# A nanobody against the cell shape determination protein CcmA

A methionine at the end of a β-strand, with its long, flexible, nonpolar side chain, marked the site on the cell shape determination protein CcmA from Bacteria division WOR-3. The binder was a nanobody, numbered here sequentially along its chain, as is the target. All structures and binding outcomes were computed rather than measured.

Target sequence: MNKDDKIDSVIGKSTTIHGDVKVNGSIKVDGKVEGNVTSKESALIGKESTVKGNISCRSAVVGGKVQGNINAQDVIEFQSGAEMYGDVVCKGLIVEKGVFFEGNCRMSQETKESNK

Starting nanobody: DVQLVESGGGLVQPGGSLRLSCAASGRTFSNYAMGWFRQAPGKAREFVVAILNGSLLIDAVSLEGRFTISRDNAKNTVYLQINSLRPEDTAVYYCASTEQGRLRFRRLGGDFDYWGQGTLVTVSS

Predicted starting complex, target first:
Amino acid sequence: MNKDDKIDSVIGKSTTIHGDVKVNGSIKVDGKVEGNVTSKESALIGKESTVKGNISCRSAVVGGKVQGNINAQDVIEFQSGAEMYGDVVCKGLIVEKGVFFEGNCRMSQETKESNK
Amino acid sequence: DVQLVESGGGLVQPGGSLRLSCAASGRTFSNYAMGWFRQAPGKAREFVVAILNGSLLIDAVSLEGRFTISRDNAKNTVYLQINSLRPEDTAVYYCASTEQGRLRFRRLGGDFDYWGQGTLVTVSS
Repeated sequence: MNKDDKIDSVIGKSTTIHGDVKVNGSIKVDGKVEGNVTSKESALIGKESTVKGNISCRSAVVGGKVQGNINAQDVIEFQSGAEMYGDVVCKGLIVEKGVFFEGNCRMSQETKESNK
Repeated sequence: DVQLVESGGGLVQPGGSLRLSCAASGRTFSNYAMGWFRQAPGKAREFVVAILNGSLLIDAVSLEGRFTISRDNAKNTVYLQINSLRPEDTAVYYCASTEQGRLRFRRLGGDFDYWGQGTLVTVSS
């Protein structure tokens, strides 16, 4: 869980979007998106939200359902209760127990990173 | 405590295949994440593949799907199948495991609690 992300956009729980969403900063999705989500920073997918489409971001925290692929430049975290249907590319992966995952995760590396 | 013992390493020719085994003792596999790492001479240890809770498969993009993990819970054993071997696959291969309910992986390391001693794979003509 990120400590202090600046959220530029919030899609509320009662909102459904048909179409692609592009944010130059971070986005919190608490509703439903049927389309691709592109964020230059963090994509936070809330526990009751659904994204049907691909997600491109630097980092992601997934608590809800994603049907599509996720391409992250850094870390993806899947929280308990999350459902992932598709493939994931990232540099680091955090997975809690209770995550449903149908697909593969592939880890990439572009820069050397010290573990702490 | 968990103890991990790798076996199956050896000398193989380029283009060949090899299956490594990792026998675990001390705990059951049903709740563990298991993975394979490797370390080539003069290089940092790197992630190869992992399996979480029997279903989530995690691999490395640069290895292009040539490495497959599988497990046999009845024998408390995981396997690494290495196909289309190349000279750059020469390394000591380590089995690793964790029982933590929150797992963290990175290409050049991971939060695995237990590590085996390693088994050497040499790919040479």

In the starting model, the nanobody's CDR2 made backbone hydrogen bonds with the target's Cys105 and Met107, while CDR3 did so with Leu93, Val95 and Lys97. This design served as the current lead until a variant outranked it.

## Trial 1: L52W+I58H

In the binder's CDR2, Leu52 lay against the target's Val95, and Ile58 against its Leu93, Cys105 and Met107. The double replacement ranked far worse than the current lead. No reliable binding arrangement emerged. Tryptophan's bulk or histidine's polarity could have disturbed these nonpolar contacts, but their effects could not be separated.

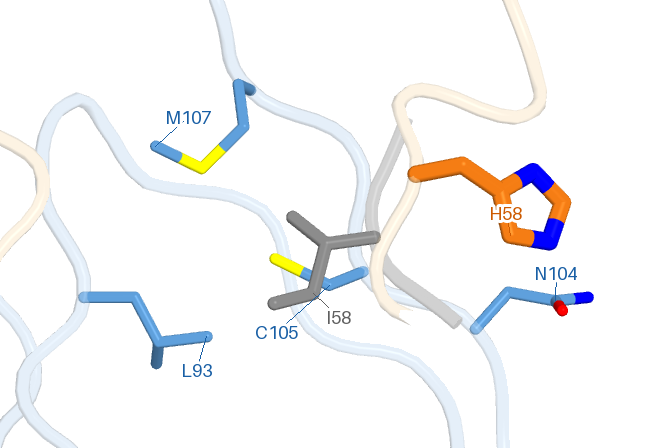
I58H is shown near the target's Leu93, Cys105 and Met107, with the old side chain gray, the new one orange and target residues blue. Dashes in these pictures mark polar contacts in a single prediction; only those that persist from model to model count as bonds in the text.

## Trial 2: I58T

Binder Ile58, which rested on the target's Leu93, Cys105 and Met107, was next replaced alone, by threonine. Predicted binding was greatly reduced, and the model could not place the nanobody with confidence. Threonine keeps the β-branch but is shorter and carries a hydroxyl, probably a poor match for this hydrophobic patch.

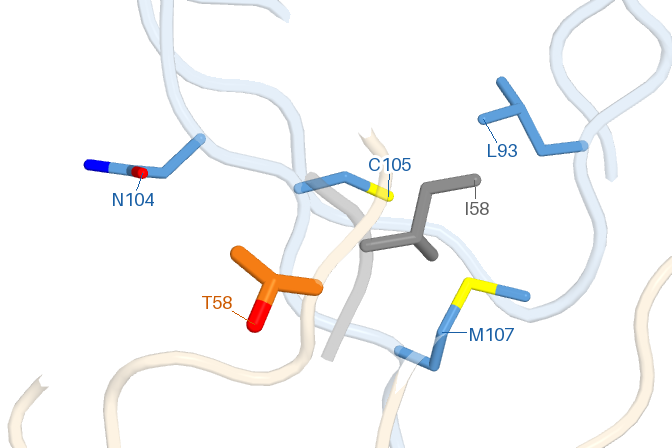
I58T is shown with the target's Leu93, Cys105 and Met107.

## Trial 3: L56G+R106Y

The binder's Leu56, in CDR2, touched target Phe101, while its Arg106, in CDR3, formed a salt bridge with target Asp74. Together, the replacements were predicted to be deleterious. The complex became uncertain. Glycine removed a nonpolar side chain and tyrosine removed a charge, and either loss might have mattered.

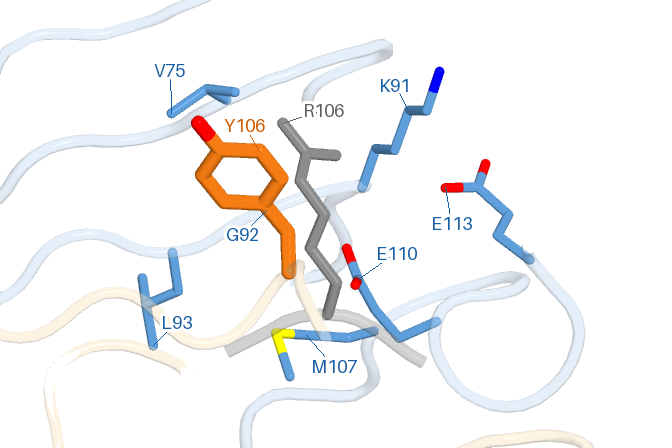
R106Y is shown among the target's Val75, Lys91, Gly92, Leu93 and Met107.

## Trial 4: I58Y

Tyrosine took the place of binder Ile58 beside the target's Leu93, Cys105 and Met107. The variant ranked far worse, with no dependable docking geometry. As both a small polar residue and a large aromatic one had fared badly, the patch appeared to prefer a medium-sized aliphatic side chain.

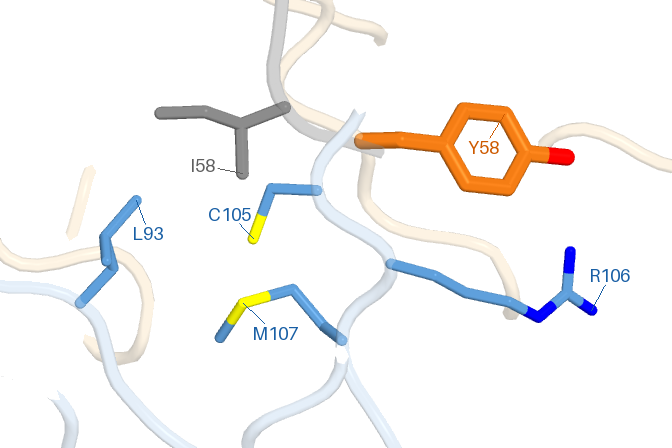
I58Y is shown with the target's Leu93, Cys105, Arg106 and Met107.

## Trial 5: R107P

Binder Arg107, in CDR3, leaned against Gln109 in a target loop. Its replacement by proline was predicted to be roughly neutral, and the current lead stayed. Proline only grazed Gln109, suggesting that the arginine's contact had contributed little.

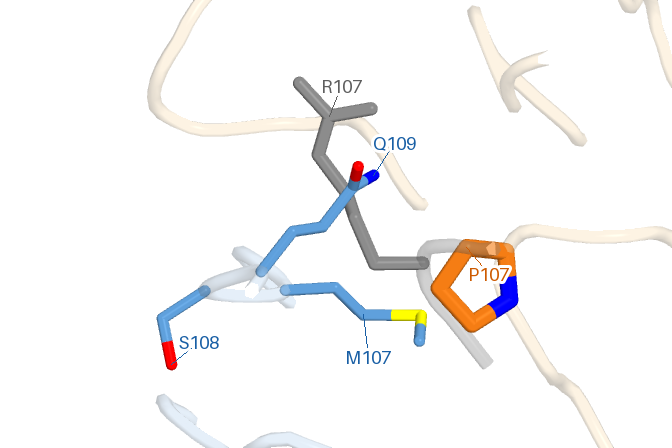
R107P is shown beside the target's Met107, Ser108 and Gln109.

## Trial 6: L56D

Aspartate replaced binder Leu56, the partner of target Phe101. Predicted binding was sharply reduced, and the nanobody's position could no longer be trusted. A carboxylate is costly to strip of water and probably gained little in return beside an aromatic ring.

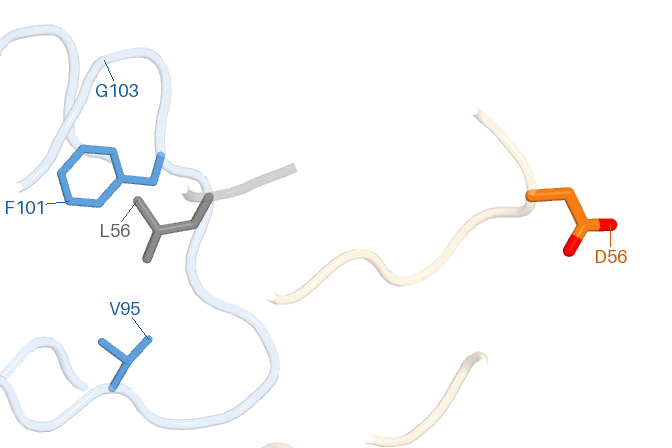
L56D, laid onto the earlier design's pose, is shown with the target's Val95, Phe101 and Gly103.

## Trial 7: R102K+L108G

In the binder's CDR3, Arg102 formed a salt bridge with target Glu77 and lay along Ile94 and Glu96, whereas Leu108 had no persistent target contact. The pair left predicted binding essentially unchanged and was not kept. Lys102 preserved the arginine's contacts and added a salt bridge to Glu96, while Gly108 made no lasting contact. Either long, positive side chain seemed to suit this acidic neighborhood.

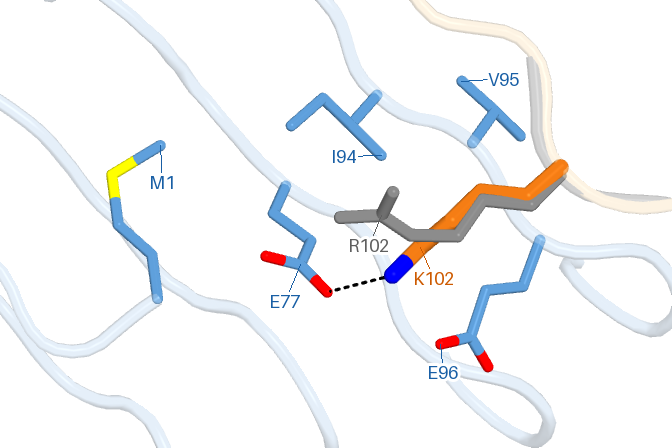
R102K is shown with the target's Glu77, Ile94, Val95 and Glu96.

## Trial 8: Y32F

Binder Tyr32, in CDR1, had no stable contact with the target. With phenylalanine there, the design ranked better and became the current lead. Phe32 settled against the target's Val95, Glu96 and Lys97, although the backbone hydrogen bond between binder Leu57 and target Cys105 was lost. Removing the hydroxyl may have let the ring approach the nonpolar parts of these residues without burying a polar group.

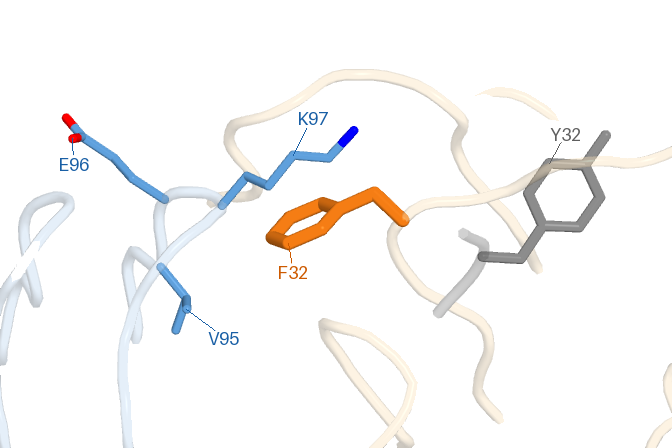
Y32F is shown beside the target's Val95, Glu96 and Lys97.

## Trial 9: F105I

The binder's Phe105, in CDR3, made a backbone hydrogen bond with target Leu93 and pressed against Leu93 and Met107. Isoleucine was predicted to be beneficial, and the current lead now carried Y32F+F105I. Ile105 kept the hydrogen bond and the Met107 contact but gave up packing with Leu93. Elsewhere, binder Leu57 regained its bond to target Cys105. A smaller, strand-favoring residue may have allowed both binder loops to sit more comfortably.

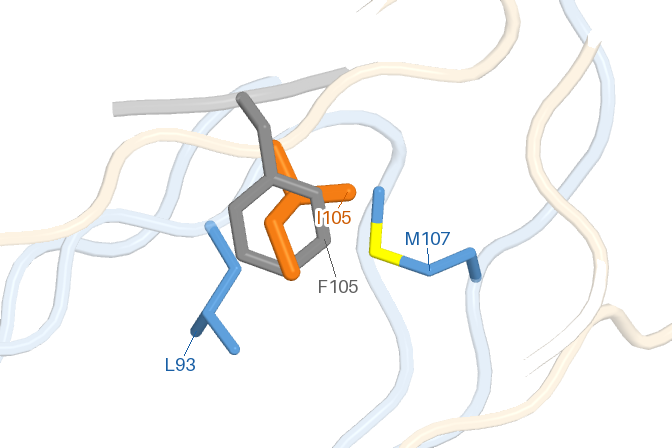
F105I is shown with the target's Leu93 and Met107.

## Trial 10: L56I+L103M

Binder Leu56 touched target Phe101, and binder Leu103, in CDR3, made a backbone hydrogen bond with target Val95. These conservative replacements ranked worse than the current lead. Ile56 and Met103 retained the same interactions, so the contacts did not explain the decline, and neither replacement could be singled out.

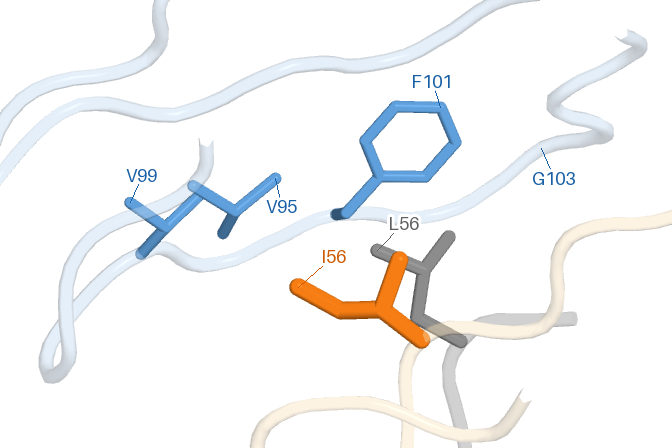
L56I is shown near the target's Val95, Val99, Phe101 and Gly103.

## Trial 11: L57G+G101S

Both binder positions engaged the target through the backbone, Leu57 in CDR2 bonding to Cys105 and Gly101 in CDR3 to Lys97. The combination was predicted to be strongly deleterious, although both hydrogen bonds survived. The cause may have been conformational: glycine could have loosened CDR2, or serine could have strained a bend in CDR3.

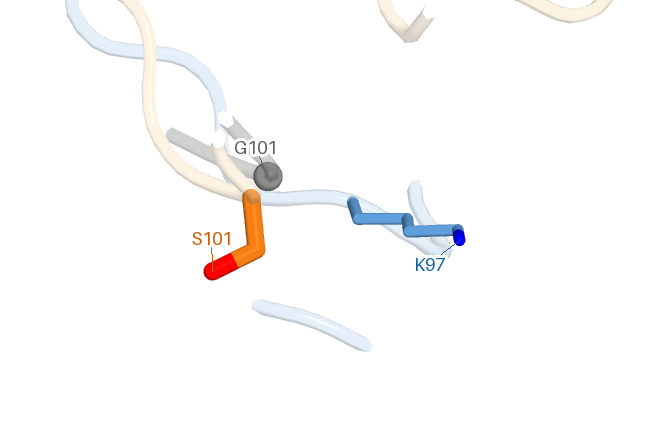
G101S is shown next to the target's Lys97.

## Trial 12: L103E

Glutamate replaced binder Leu103, whose backbone paired with target Val95. Predicted binding was greatly reduced. That hydrogen bond remained, and binder framework residue Phe47 gained one to target Gln109. However, binder Phe32 lost contact with target Lys97, and binder Val61 with target Ser108. A charge near the nonpolar Val95 may have shifted the interface.

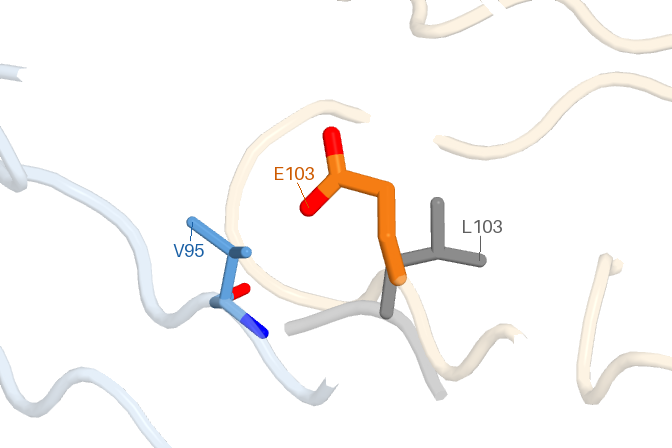
L103E is shown beside the target's Val95.

## Trial 13: I58N+G101A

Binder Ile58 covered the target's Leu93, Cys105 and Met107, and binder Gly101 bonded to the backbone of target Lys97. This variant ranked far worse and yielded no credible complex. A polar amide at position 58 fitted the pattern of earlier losses there, though alanine at 101 may also have contributed.

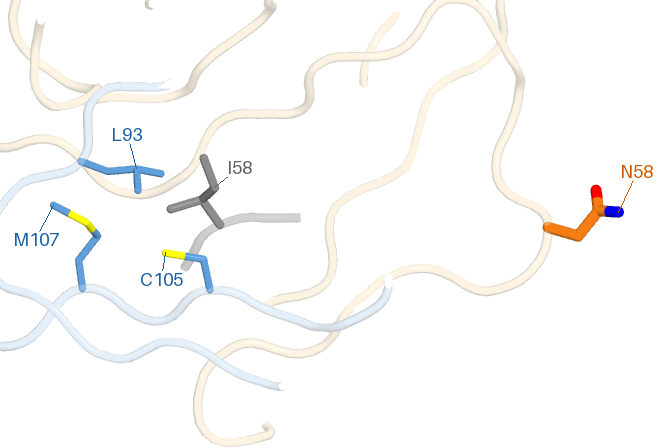
I58N, laid onto the earlier design's pose, is shown with the target's Leu93, Cys105 and Met107.

## Trial 14: R106Y

In the current lead, binder Arg106 only brushed the target's Lys91 and Met107. Tyrosine, now introduced alone, was predicted to be about neutral and was not carried forward. Its ring lay against the target's Val75 and Gly92, perhaps compensating for the lost charge. This tolerance hinted that L56G had caused the decline in trial 3, although the background had since changed.

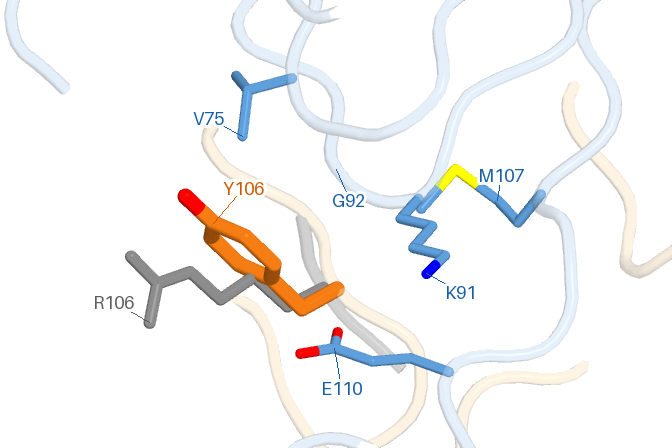
R106Y is shown with the target's Val75, Lys91, Gly92 and Met107.

## Trial 15: L52V+L108F

Binder Leu52 rested on target Val95, while binder Leu108 had no steady partner on the target. Predicted binding was improved, and both replacements entered the current lead. Val52 still touched Val95, and Phe108 made no regular target contact, so the contacts offered no explanation. Either residue might have helped to shape its own loop.

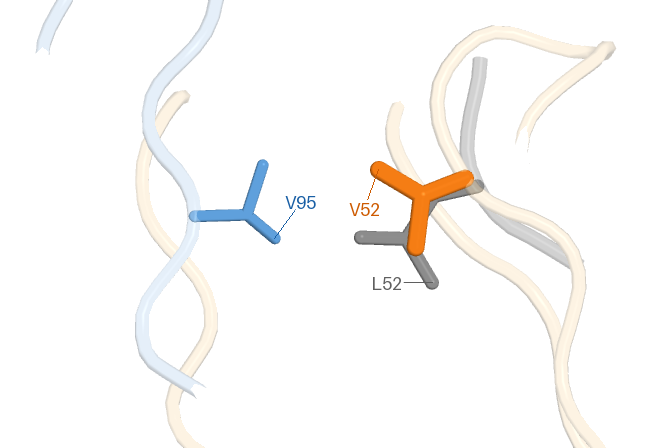
L52V is shown beside the target's Val95.

## The final design

The best design carried Y32F+L52V+F105I+L108F. It ranked far better than the starting nanobody, and its interface was predicted with confidence.

Final nanobody: DVQLVESGGGLVQPGGSLRLSCAASGRTFSNFAMGWFRQAPGKAREFVVAIVNGSLLIDAVSLEGRFTISRDNAKNTVYLQINSLRPEDTAVYYCASTEQGRLRIRRFGGDFDYWGQGTLVTVSS

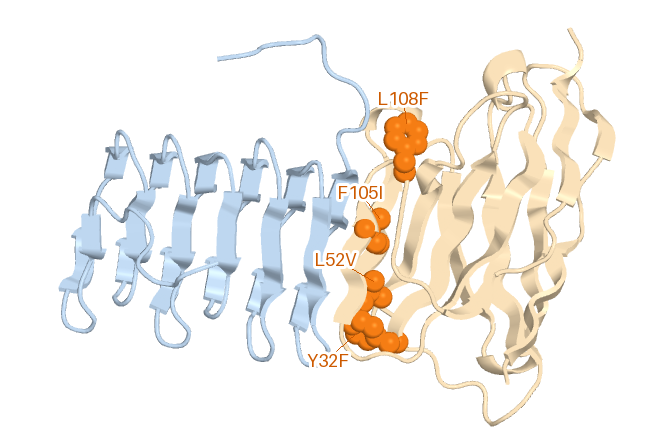
The final complex is shown with the target pale blue, the binder pale orange and side chains that differ from the start as orange spheres.

## What the target favored in a binder

The predictions favored hydrophobic side chains arranged around a frame of backbone hydrogen bonds. In the final model, binder Leu57, Asp59 and Val61 paired with the target's Cys105 and Met107, while binder Gly101, Leu103 and Ile105 paired with its Lys97, Val95 and Leu93. Binder Asp59 also formed a salt bridge with target Arg106, and binder Phe47 touched target Met107, but neither position was varied.

The target's Leu93, Cys105 and Met107 patch was best served by isoleucine at binder position 58, with isoleucine also preferred to phenylalanine at 105. Target Phe101 favored leucine at 56. Around target Val95, the predictions supported phenylalanine at 32, a compact aliphatic residue at 52 and leucine at 103. Valine at 52 and phenylalanine at 108 were supported only as a pair.

Binder positions 102, 106 and 107 appeared more permissive, accepting lysine, tyrosine and proline, respectively. The predictions argued against polar or bulky aromatic residues at 58 and negative charge at 56 or 103. They also suggested caution in replacing Leu57 or Gly101, although neither was changed alone.